Mutating an Antibody Fv Against a Glyoxalase-like Domain-containing Protein

The target is a glyoxalase-like domain-containing protein: MPSAKPRANASLGLEVWAIGSWDELIGLRSQLAAAGRLIEVGDPSVLVGPDAGRYRQYIRVHVRTSEGAR

The starting Fv, numbered sequentially along each chain, is: VH: EVQLVESGGGLVKPGGSLRLSCAASGFLFPFYYMHWVRQTPEKRLEWVATIDYDGGDTYFPDSVKGRFTISRDNAKNSLYLQMNSLRAEDTAVYYCARGLTLIDGGLGSIMDVWGQGTTVTVSS VL: DIVMTQTPLSLSVTPGQPASISCKSSQRLLHSNGNTYLNWYLQKPGQSPQLLIYYASNRQSGVPDRFSGSGSGTDFTLKISRVEAEDVGVYYCMQSLQGPLTFGGGTKVEIK

Folding the sequences together gives this model.
């Protein structure tokens, strides 16, 4: 399980465990931050074997859902 | 073990320059914004500088803008603060801190790990 | 700039008694993402600051549960339910909603 900071009160949002290169993860976090959607990030971890050079990171994202679209 | 170790502090005359270093270990340094925060002799904490993941953007308060430069070398896990045109009010203990950042420009930052500090004294 | 005002400036507490520290910001610290960007730090004598509480109410890992943060908007409180000798030091609040990042003036906690 990726490491994440403890939360005293749950803030709802989408939990994502993302795997990618440094550029991809930083780009994702930066785009979410610019949109005001980034709620939480965990410590990244290094992957080995077939995924060497890639990382895994926990991210919590605020996503607006369409209530009436169903 | 996550650690930050500052160095390069010392005594310098007004108008002088000094370069501080911060050595990071025990974490994936390129994934973090980094900050410099100083503590005055009166024990007030003042934010001094912020740098993004690769050094593309830097941020400063008006009190040091144009005099201080922040840089990083991700290959060496190192953070730097170049201080020019030093003034007596720059006298402080300077800390580096890593930032967990959720908003553009280093905002939303949790400064969860701090170094031990390095002392800068600007005096005639 | 967002001004952070802490009260009291100092606090002398009998061991085992509660303590409460106030921090007021000149602007609301709630972001549209639902987080309130108010952190609390403790600087023990001879040490660097250490994070206690992030985003108003979340305890950092390793911080004893006698510490709690609360508040919203512009008014924030750090509570220590039973002060111990190791809690001595200066407590700072910090806002990170908008630049420049700013700290409160500090609250010194002592044991009497």
């Amino acid at each position: 399980m990726p490491s994440a900071k403890p939360r005293a009160n749950a803030s709802l949002g989408l939990e994502v465990w993302a795997i990618g290169s440094w550029d991809e993860l930083i780009g994702l976090r930066s785009q979410l931050a610019a949109a005001g959607r980034l709620i939480e990030v965990g410590d990244p971890s290094v992957l080995v074997g077939p995924d060497a050079g890639r990382y895994r990171q926990y991210i919590r994202v605020h996503v607006r859902t369409s209530e009436g679209a169903r | 073990e996550v650690q930050l170790v500052e160095s390069g502090g010392g005594l310098v005359k007004p108008g002088g320059s000094l370069r501080l270093s911060c050595a990071a270990s025990g974490f994936l340094f390129p994934f973090y914004y980094m900050h410099w925060v100083r503590q005055t002799p009166e024990k007030r904490l003042e934010w001094v500088a912020t740098i993004d993941y690769d050094g593309g953007d830097t941020y400063f308060p008006d009190s040091v803008k144009g005099r201080f430069t922040i840089s990083r070398d991700n290959a060496k896990n190192s953070l730097y603060l170049q201080m020019n045109s030093l003034r007596a009010e720059d006298t402080a203990v300077y800390y580096c801190a890593r930032g967990l950042t959720l908003i553009d420009g280093g905002l939303g930052s949790i400064m969860d790990v701090w170094g031990q500090g390095t002392t800068v004294t600007v005096s005639s | 700039d967002i001004v952070m005002t802490q009260t009291p400036l100092s606090l002398s507490v009998t061991p085992g008694q509660p303590a409460s520290i106030s921090c007021k910001s000149s602007q609301r610290l709630l972001h549209s993402n639902g987080n309130t960007y108010l952190n609390w730090y403790l600087q023990k004598p001879g040490q660097s600051p250490q994070l206690l509480i992030y985003y108003a109410s979340n305890r950092q890992s390793g911080v004893p549960d006698r510490f709690s943060g609360s508040g919203s908007g512009t008014d924030f409180t750090l509570k220590i339910s039973r002060v111990e000798a190791e809690d001595v030091g200066v407590y700072y609040c910090m806002q990170s909603l908008q630049g420049p990042l700013t700290f409160g003036g500090g609250t010194k906690v002592e044991i009497k």

All structures and changes in binding described here are computed predictions, not laboratory measurements.

Trial 1. After mutation of heavy phenylalanine 31 to isoleucine, predicted affinity is far lower than that of the starting design, which remains the template. Heavy Phe31 nestles among target Trp22, Leu25, Ile26, Pro44 and Tyr55 and makes a backbone hydrogen bond to target Arg29. The variant has no reliable binding pose. A smaller, branched side chain probably cannot fill the space the ring occupies.

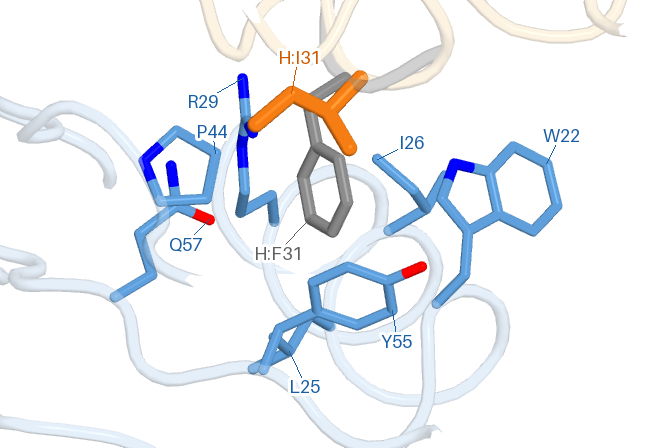
Heavy phenylalanine 31 (gray) to isoleucine (orange), overlaid on the template's pose, with target residues including Trp22, Ile26 and Pro44 in blue. Each close-up shows one of several predicted models, with close polar atoms joined by dashes; the discussion ignores those that don't recur across predictions.

Trial 2. With light asparagine 58 changed to valine, computed affinity is on par with the template's. The asparagine only grazes target Pro6 and Arg7, and valine makes no lasting contact. Light Tyr55 gains a hydrogen bond to the backbone of target Ile39, without evident benefit. The template is unchanged.

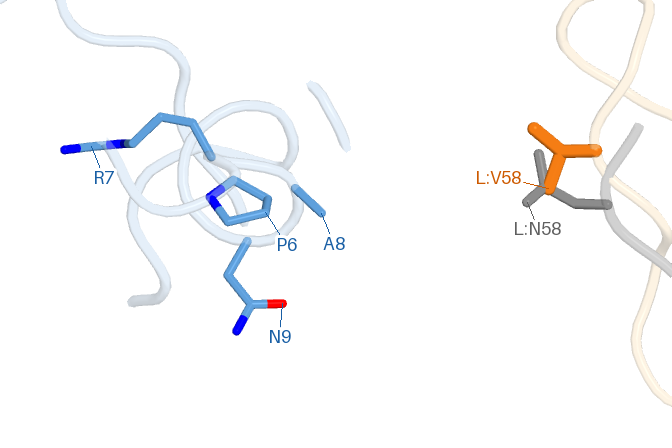
Light asparagine 58 to valine, with target Pro6 and Arg7.

Trial 3. With light asparagine 58 to threonine in place, the modelled binder appears to match the template, which stays. Like valine, threonine finds no steady partner, suggesting that this peripheral position contributes little.

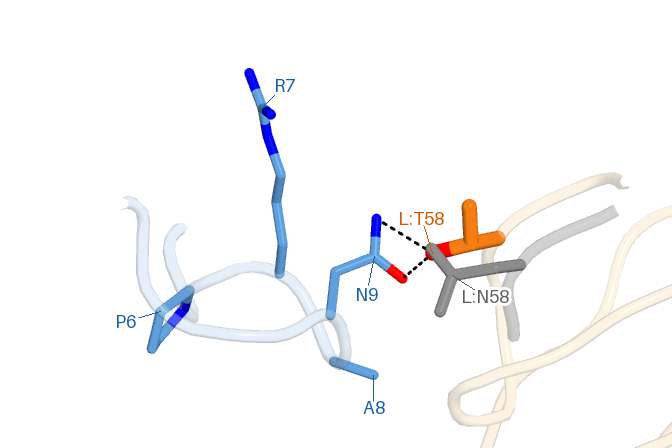
Light asparagine 58 to threonine, with target Pro6 and Arg7.

Trial 4. Mutating heavy phenylalanine 31 to glutamine, heavy leucine 100 to glutamine and light histidine 31 to tyrosine seems to hurt predicted binding severely, and the set is dropped. In the template, heavy Leu100 brushes target Val41 and light His31 rests on target Gly36. The variant cannot be placed with confidence. A polar amide in the hydrophobic surroundings of heavy Phe31 is a plausible cause, but the three effects cannot be separated.

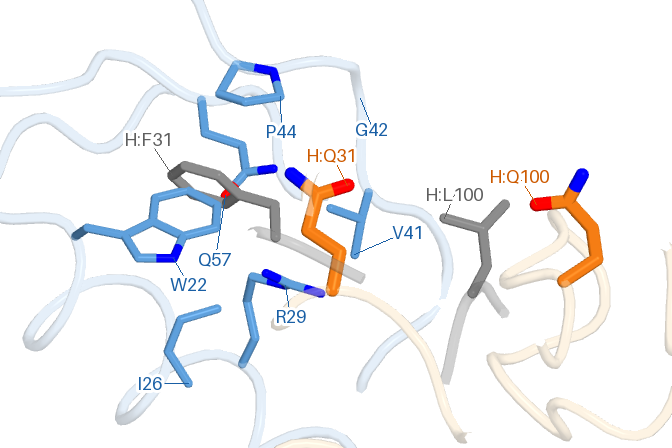
Heavy phenylalanine 31 and leucine 100, each to glutamine, with target Trp22, Val41 and Pro44.

Trial 5. With heavy leucine 100 to tryptophan, heavy aspartate 112 to tryptophan and light asparagine 33 to phenylalanine, expected affinity seems far lower than the template's. Heavy Asp112 has no steady target contact, but light Asn33 hydrogen-bonds to the backbone of target Leu38, which a phenyl ring cannot do. No dependable pose emerges, and the three large rings may also crowd the loops. None is retained.

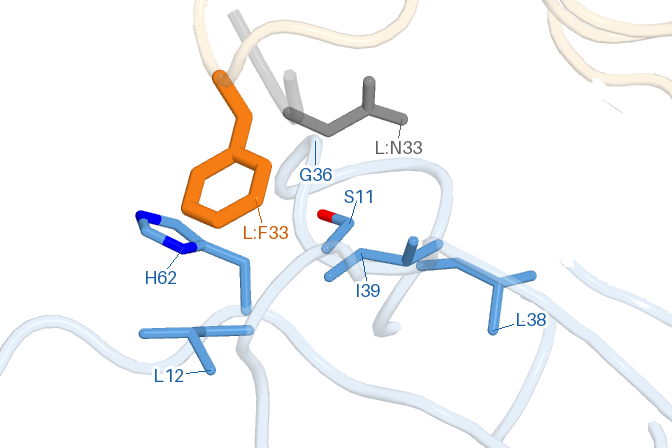
Light asparagine 33 to phenylalanine, overlaid on the template's pose, with target Gly36, Leu38 and Ile39.

Trial 6. The variant combining heavy leucine 102 to isoleucine, light asparagine 35 to arginine and light asparagine 58 to threonine is a weaker predicted binder than the template and is set aside. Heavy Ile102 still contacts target Leu38, Ile39 and Glu40 but loses Val41. Light Arg35 lies against target Ile39, giving up the asparagine's hydrogen bond to that backbone, although light Tyr55 gains one. The arginine also approaches target Arg60, where repulsion may cost binding. Light Thr58 is neutral alone, so suspicion falls on the other two mutations.

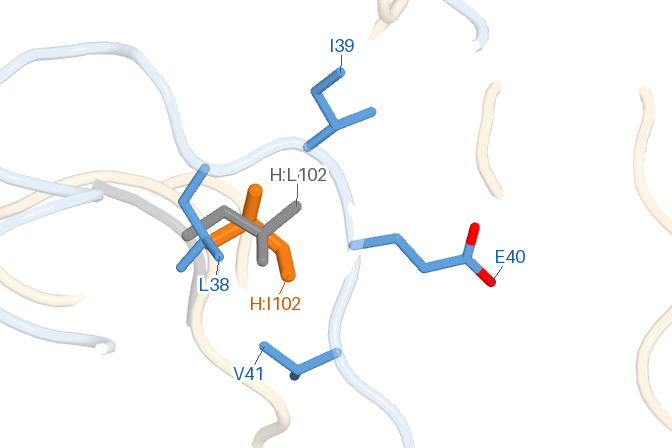
Heavy leucine 102 to isoleucine, with target Leu38 through Val41.

Trial 7. After mutation of heavy proline 30 to tyrosine, predicted affinity is much lower, and the template stands. The proline sits against target Trp22 and makes a backbone hydrogen bond to it. The variant has no trustworthy pose; perhaps a bulky, rigid ring cannot fit beside the target helix.

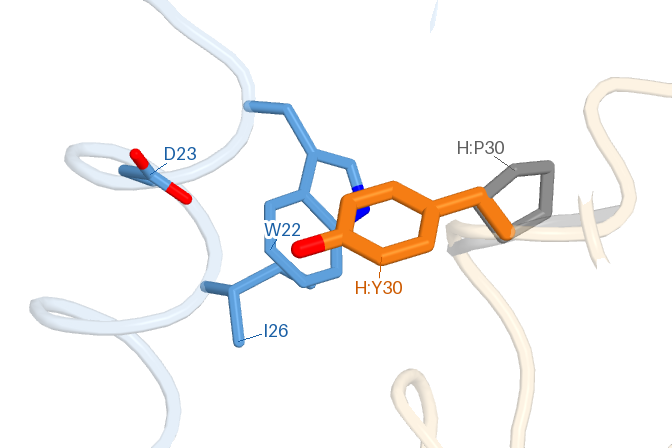
Heavy proline 30 to tyrosine, overlaid on the template's pose, with target Trp22, Asp23 and Ile26.

Trial 8. With heavy leucine 102 changed to valine, computed affinity improves over the template's. Though smaller, valine keeps the contacts with target Leu38, Ile39, Glu40 and Val41. Light Asn33 and Asn35 now press against target Ile39, while heavy Asp104 leaves target Ala34 and heavy Asp112 nears the like-charged target Asp43. The shorter side chain may let the light chain settle closer to the target strand. This variant becomes the template.

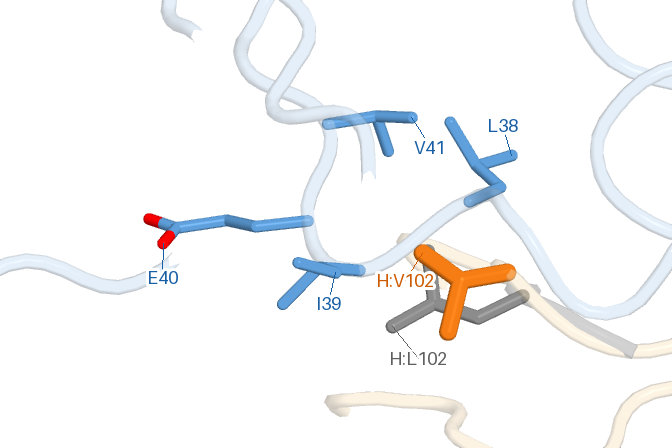
Heavy leucine 102 to valine, with target Leu38 through Val41.

Trial 9. With light tyrosine 54 to arginine in place, the binder is predicted to match the template. This framework position trades a glancing contact with target Glu40 for a salt bridge. Heavy Asp104 regains target Ala34, and light Tyr55 bonds to the backbone of target Ile39 as light Asn35 loses its packing there. The cost of desolvating the charges may cancel the bridge's benefit. The tyrosine stays.

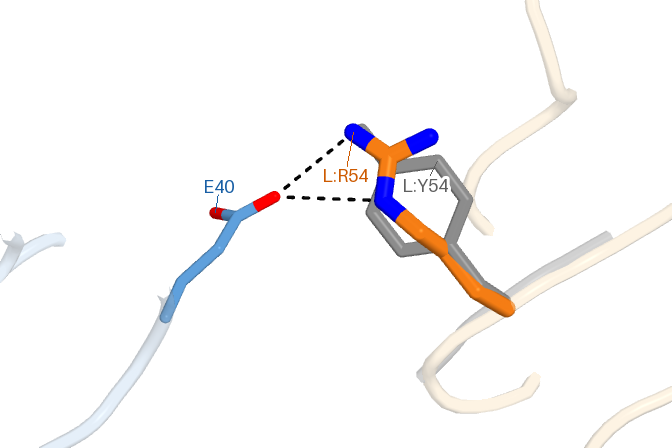
Light tyrosine 54 to arginine, with target Glu40.

Trial 10. Mutating heavy proline 30 to methionine, heavy leucine 100 to lysine and heavy isoleucine 110 to lysine seems to help predicted binding. Heavy Met30 preserves the proline's contacts with target Trp22 and also reaches target Tyr55. Heavy Lys100 lies against target Val41, as the leucine does, and adds a salt bridge to target Asp43. Heavy Lys110 pairs with target Glu40, whereas the isoleucine has no steady partner. Some packing is lost, between heavy Val102 and target Val41 and between light Asn35 and target Ile39, while heavy Asp104 recovers target Ala34. Complementing the two acids probably helps, though no mutation can be credited alone. All three enter the template.

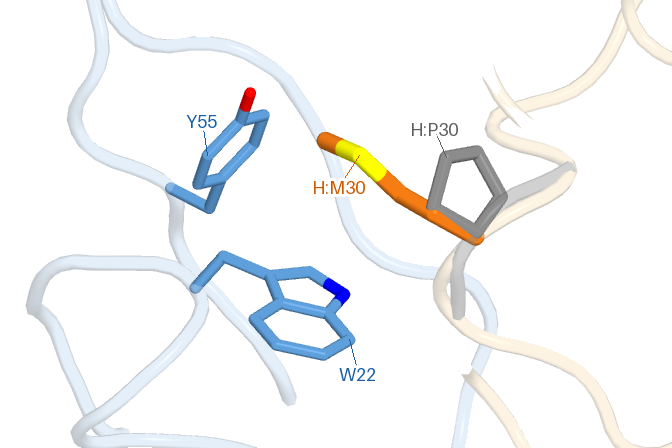
Heavy proline 30 to methionine, with target Trp22 and Tyr55.

Trial 11. On changing heavy lysine 100 to serine, expected affinity seems far lower than the template's, and no convincing pose remains. Short, uncharged serine cannot form the salt bridge to target Asp43 and probably misses target Val41 too. Since leucine supports a bound pose earlier, the lost packing may matter alongside the lost charge. Lysine is kept.

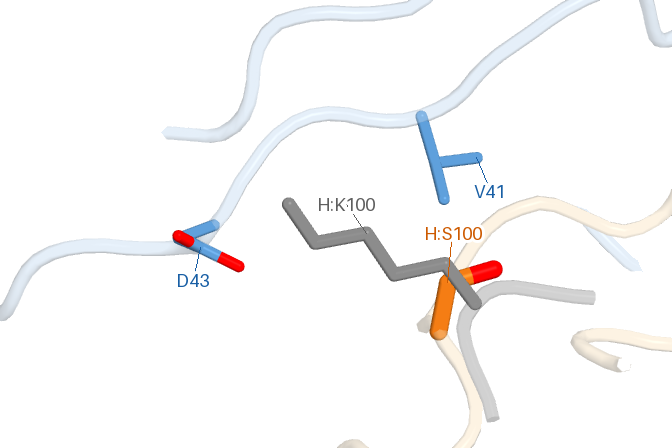
Heavy lysine 100 to serine, overlaid on the template's pose, with target Val41 and Asp43.

Trial 12. The light asparagine 35 to leucine variant, set against the template, is a stronger predicted binder. By this stage the asparagine merely skims target Ser11 and Ile39, whereas leucine packs against Ile39, a suitable hydrophobic partner. Light Tyr54 gains packing with target Glu40, and light Tyr55 meets target Leu12 and hydrogen-bonds to the backbone of target Ile39. These gains apparently outweigh heavy Asp104 losing target Ala34. The mutation joins the template.

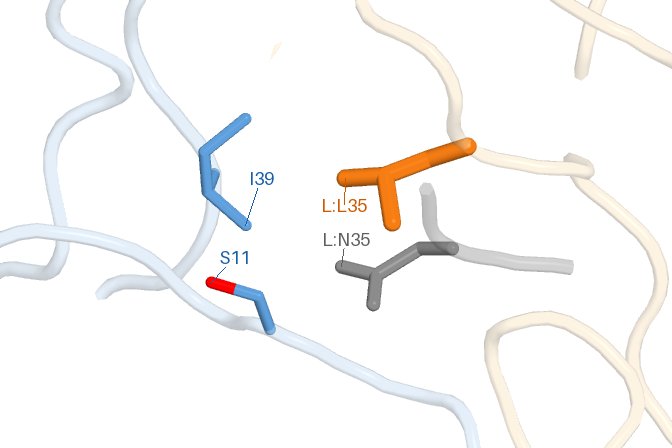
Light asparagine 35 to leucine, with target Ser11 and Ile39.

Trial 13. After mutation of heavy lysine 100 to aspartate, predicted affinity is far lower and the binding pose is uncertain. Aspartate presumably repels target Asp43, the lysine's salt-bridge partner, and lacks the long aliphatic stem that covers target Val41. The template keeps lysine.

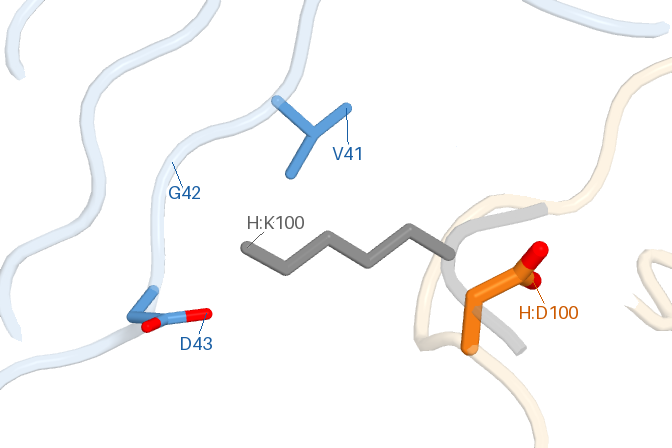
Heavy lysine 100 to aspartate, with target Val41, Gly42 and Asp43.

Trial 14. With light tyrosine 55 changed to phenylalanine, computed affinity is level with the template's. The ring still rests on target Ile39, but the hydrogen bond to that backbone and the contact with target Leu12 disappear. The hydroxyl therefore seems dispensable, though the template retains it.

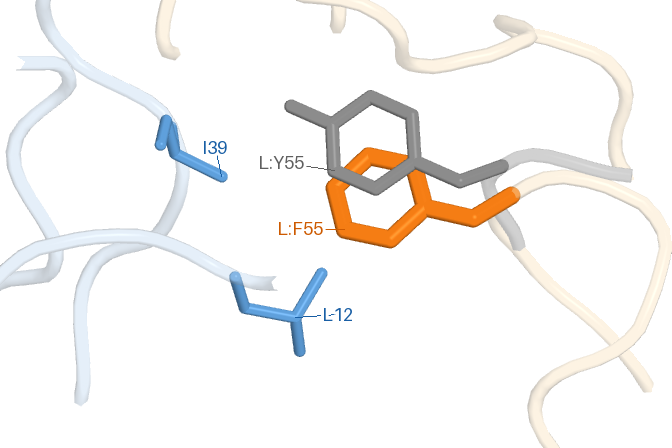
Light tyrosine 55 to phenylalanine, with target Leu12 and Ile39.

Trial 15. With heavy methionine 30 to lysine in place, the modelled binder appears to equal the template. Lysine maintains the contacts with target Trp22 and replaces packing against target Tyr55 with a hydrogen bond. Heavy Asp104 regains target Ala34, while light Tyr54 loses its packing with target Glu40. Either flexible, unbranched side chain seems to fit, and methionine stays.

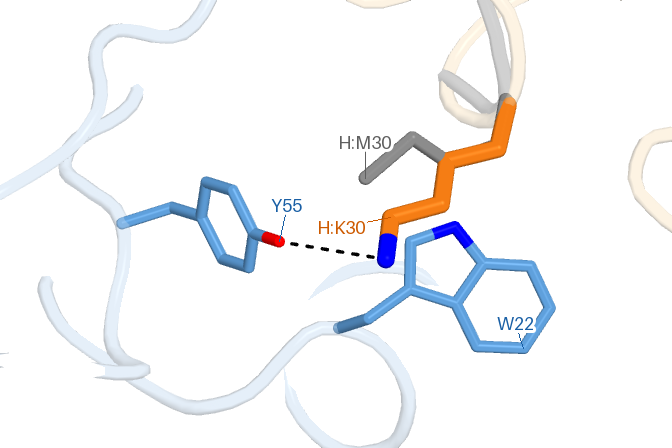
Heavy methionine 30 to lysine, with target Trp22 and Tyr55.

Trial 16. Mutating heavy phenylalanine 31 to leucine, heavy tyrosine 32 to leucine and light tyrosine 55 to histidine seems to hurt predicted binding badly, leaving no reliable pose. Heavy Tyr32 ordinarily rests on target Pro44 and hydrogen-bonds to target Asp43, a bond leucine's side chain cannot supply. Removing the heavy Phe31 ring, or putting a more polar ring against target Ile39, may also contribute. The template is unchanged.

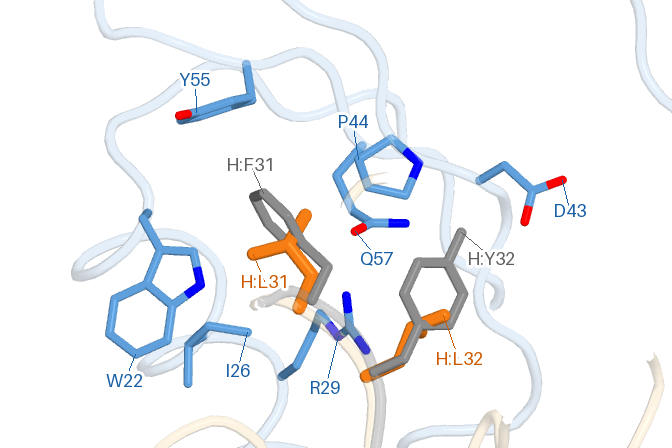
Heavy phenylalanine 31 and tyrosine 32, each to leucine, overlaid on the template's pose, with target Trp22, Asp43 and Pro44.

Trial 17. On changing light asparagine 33 to aspartate, expected affinity seems far lower than the template's, and the mutation is rejected. The asparagine now only brushes target Gly36, Ile39 and His62, yet the variant cannot be positioned reliably. Such faint contacts do not explain so large a loss.

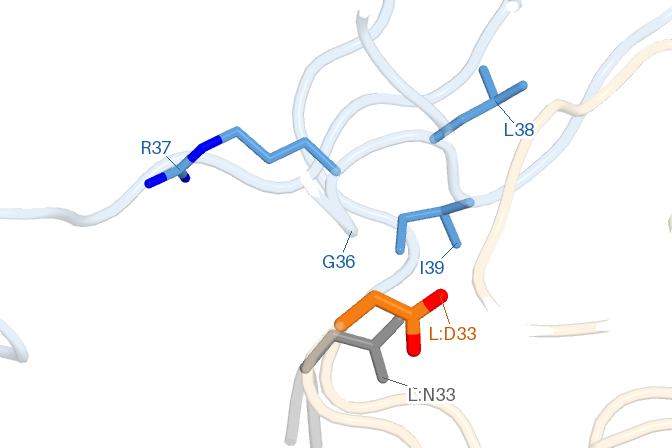
Light asparagine 33 to aspartate, overlaid on the template's pose, with target Gly36 through Ile39.

The best design is the template from trial 12, predicted to bind far better than the starting Fv. It carries heavy Met30, Lys100, Val102 and Lys110, together with light Leu35.

Its sequence is: VH: EVQLVESGGGLVKPGGSLRLSCAASGFLFMFYYMHWVRQTPEKRLEWVATIDYDGGDTYFPDSVKGRFTISRDNAKNSLYLQMNSLRAEDTAVYYCARGKTVIDGGLGSKMDVWGQGTTVTVSS VL: DIVMTQTPLSLSVTPGQPASISCKSSQRLLHSNGLTYLNWYLQKPGQSPQLLIYYASNRQSGVPDRFSGSGSGTDFTLKISRVEAEDVGVYYCMQSLQGPLTFGGGTKVEIK

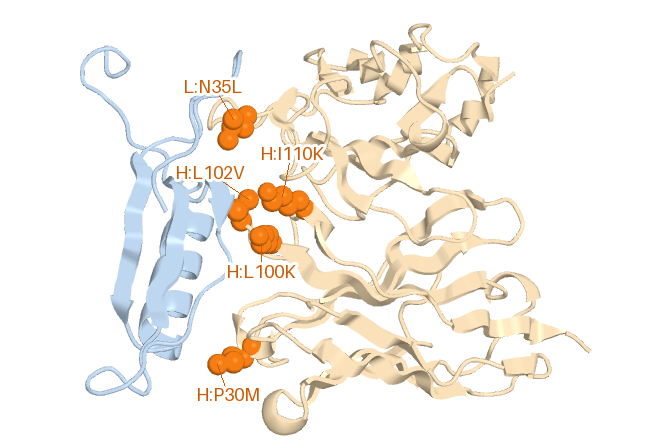
The final complex, with the target pale blue, the binder pale orange and the side chains that differ from the start as orange spheres.

Against this target, the predictions favor aromatic and hydrophobic side chains over the patch around target Trp22, Ile26, Pro44 and Tyr55. Heavy Phe31 sits at its center, flanked by heavy Tyr32 and the untested heavy Leu28 and Tyr53. Heavy position 30 accepts a flexible methionine or lysine. Along target Leu38 to Val41, the preference is for a compact valine at heavy 102 and a hydrophobic leucine at light 35, with either tyrosine or phenylalanine at light 55. The target's acids are met by positive charge: heavy Lys110 at target Glu40, and heavy Arg98 and Lys100 at target Asp43.

The predictions disfavor removing the ring at heavy 31, placing tyrosine at heavy 30, using a short or acidic residue at heavy 100, and introducing aspartate at light 33. Arginine at light 35, near target Arg60, is also suspect, although it is tested only in combination.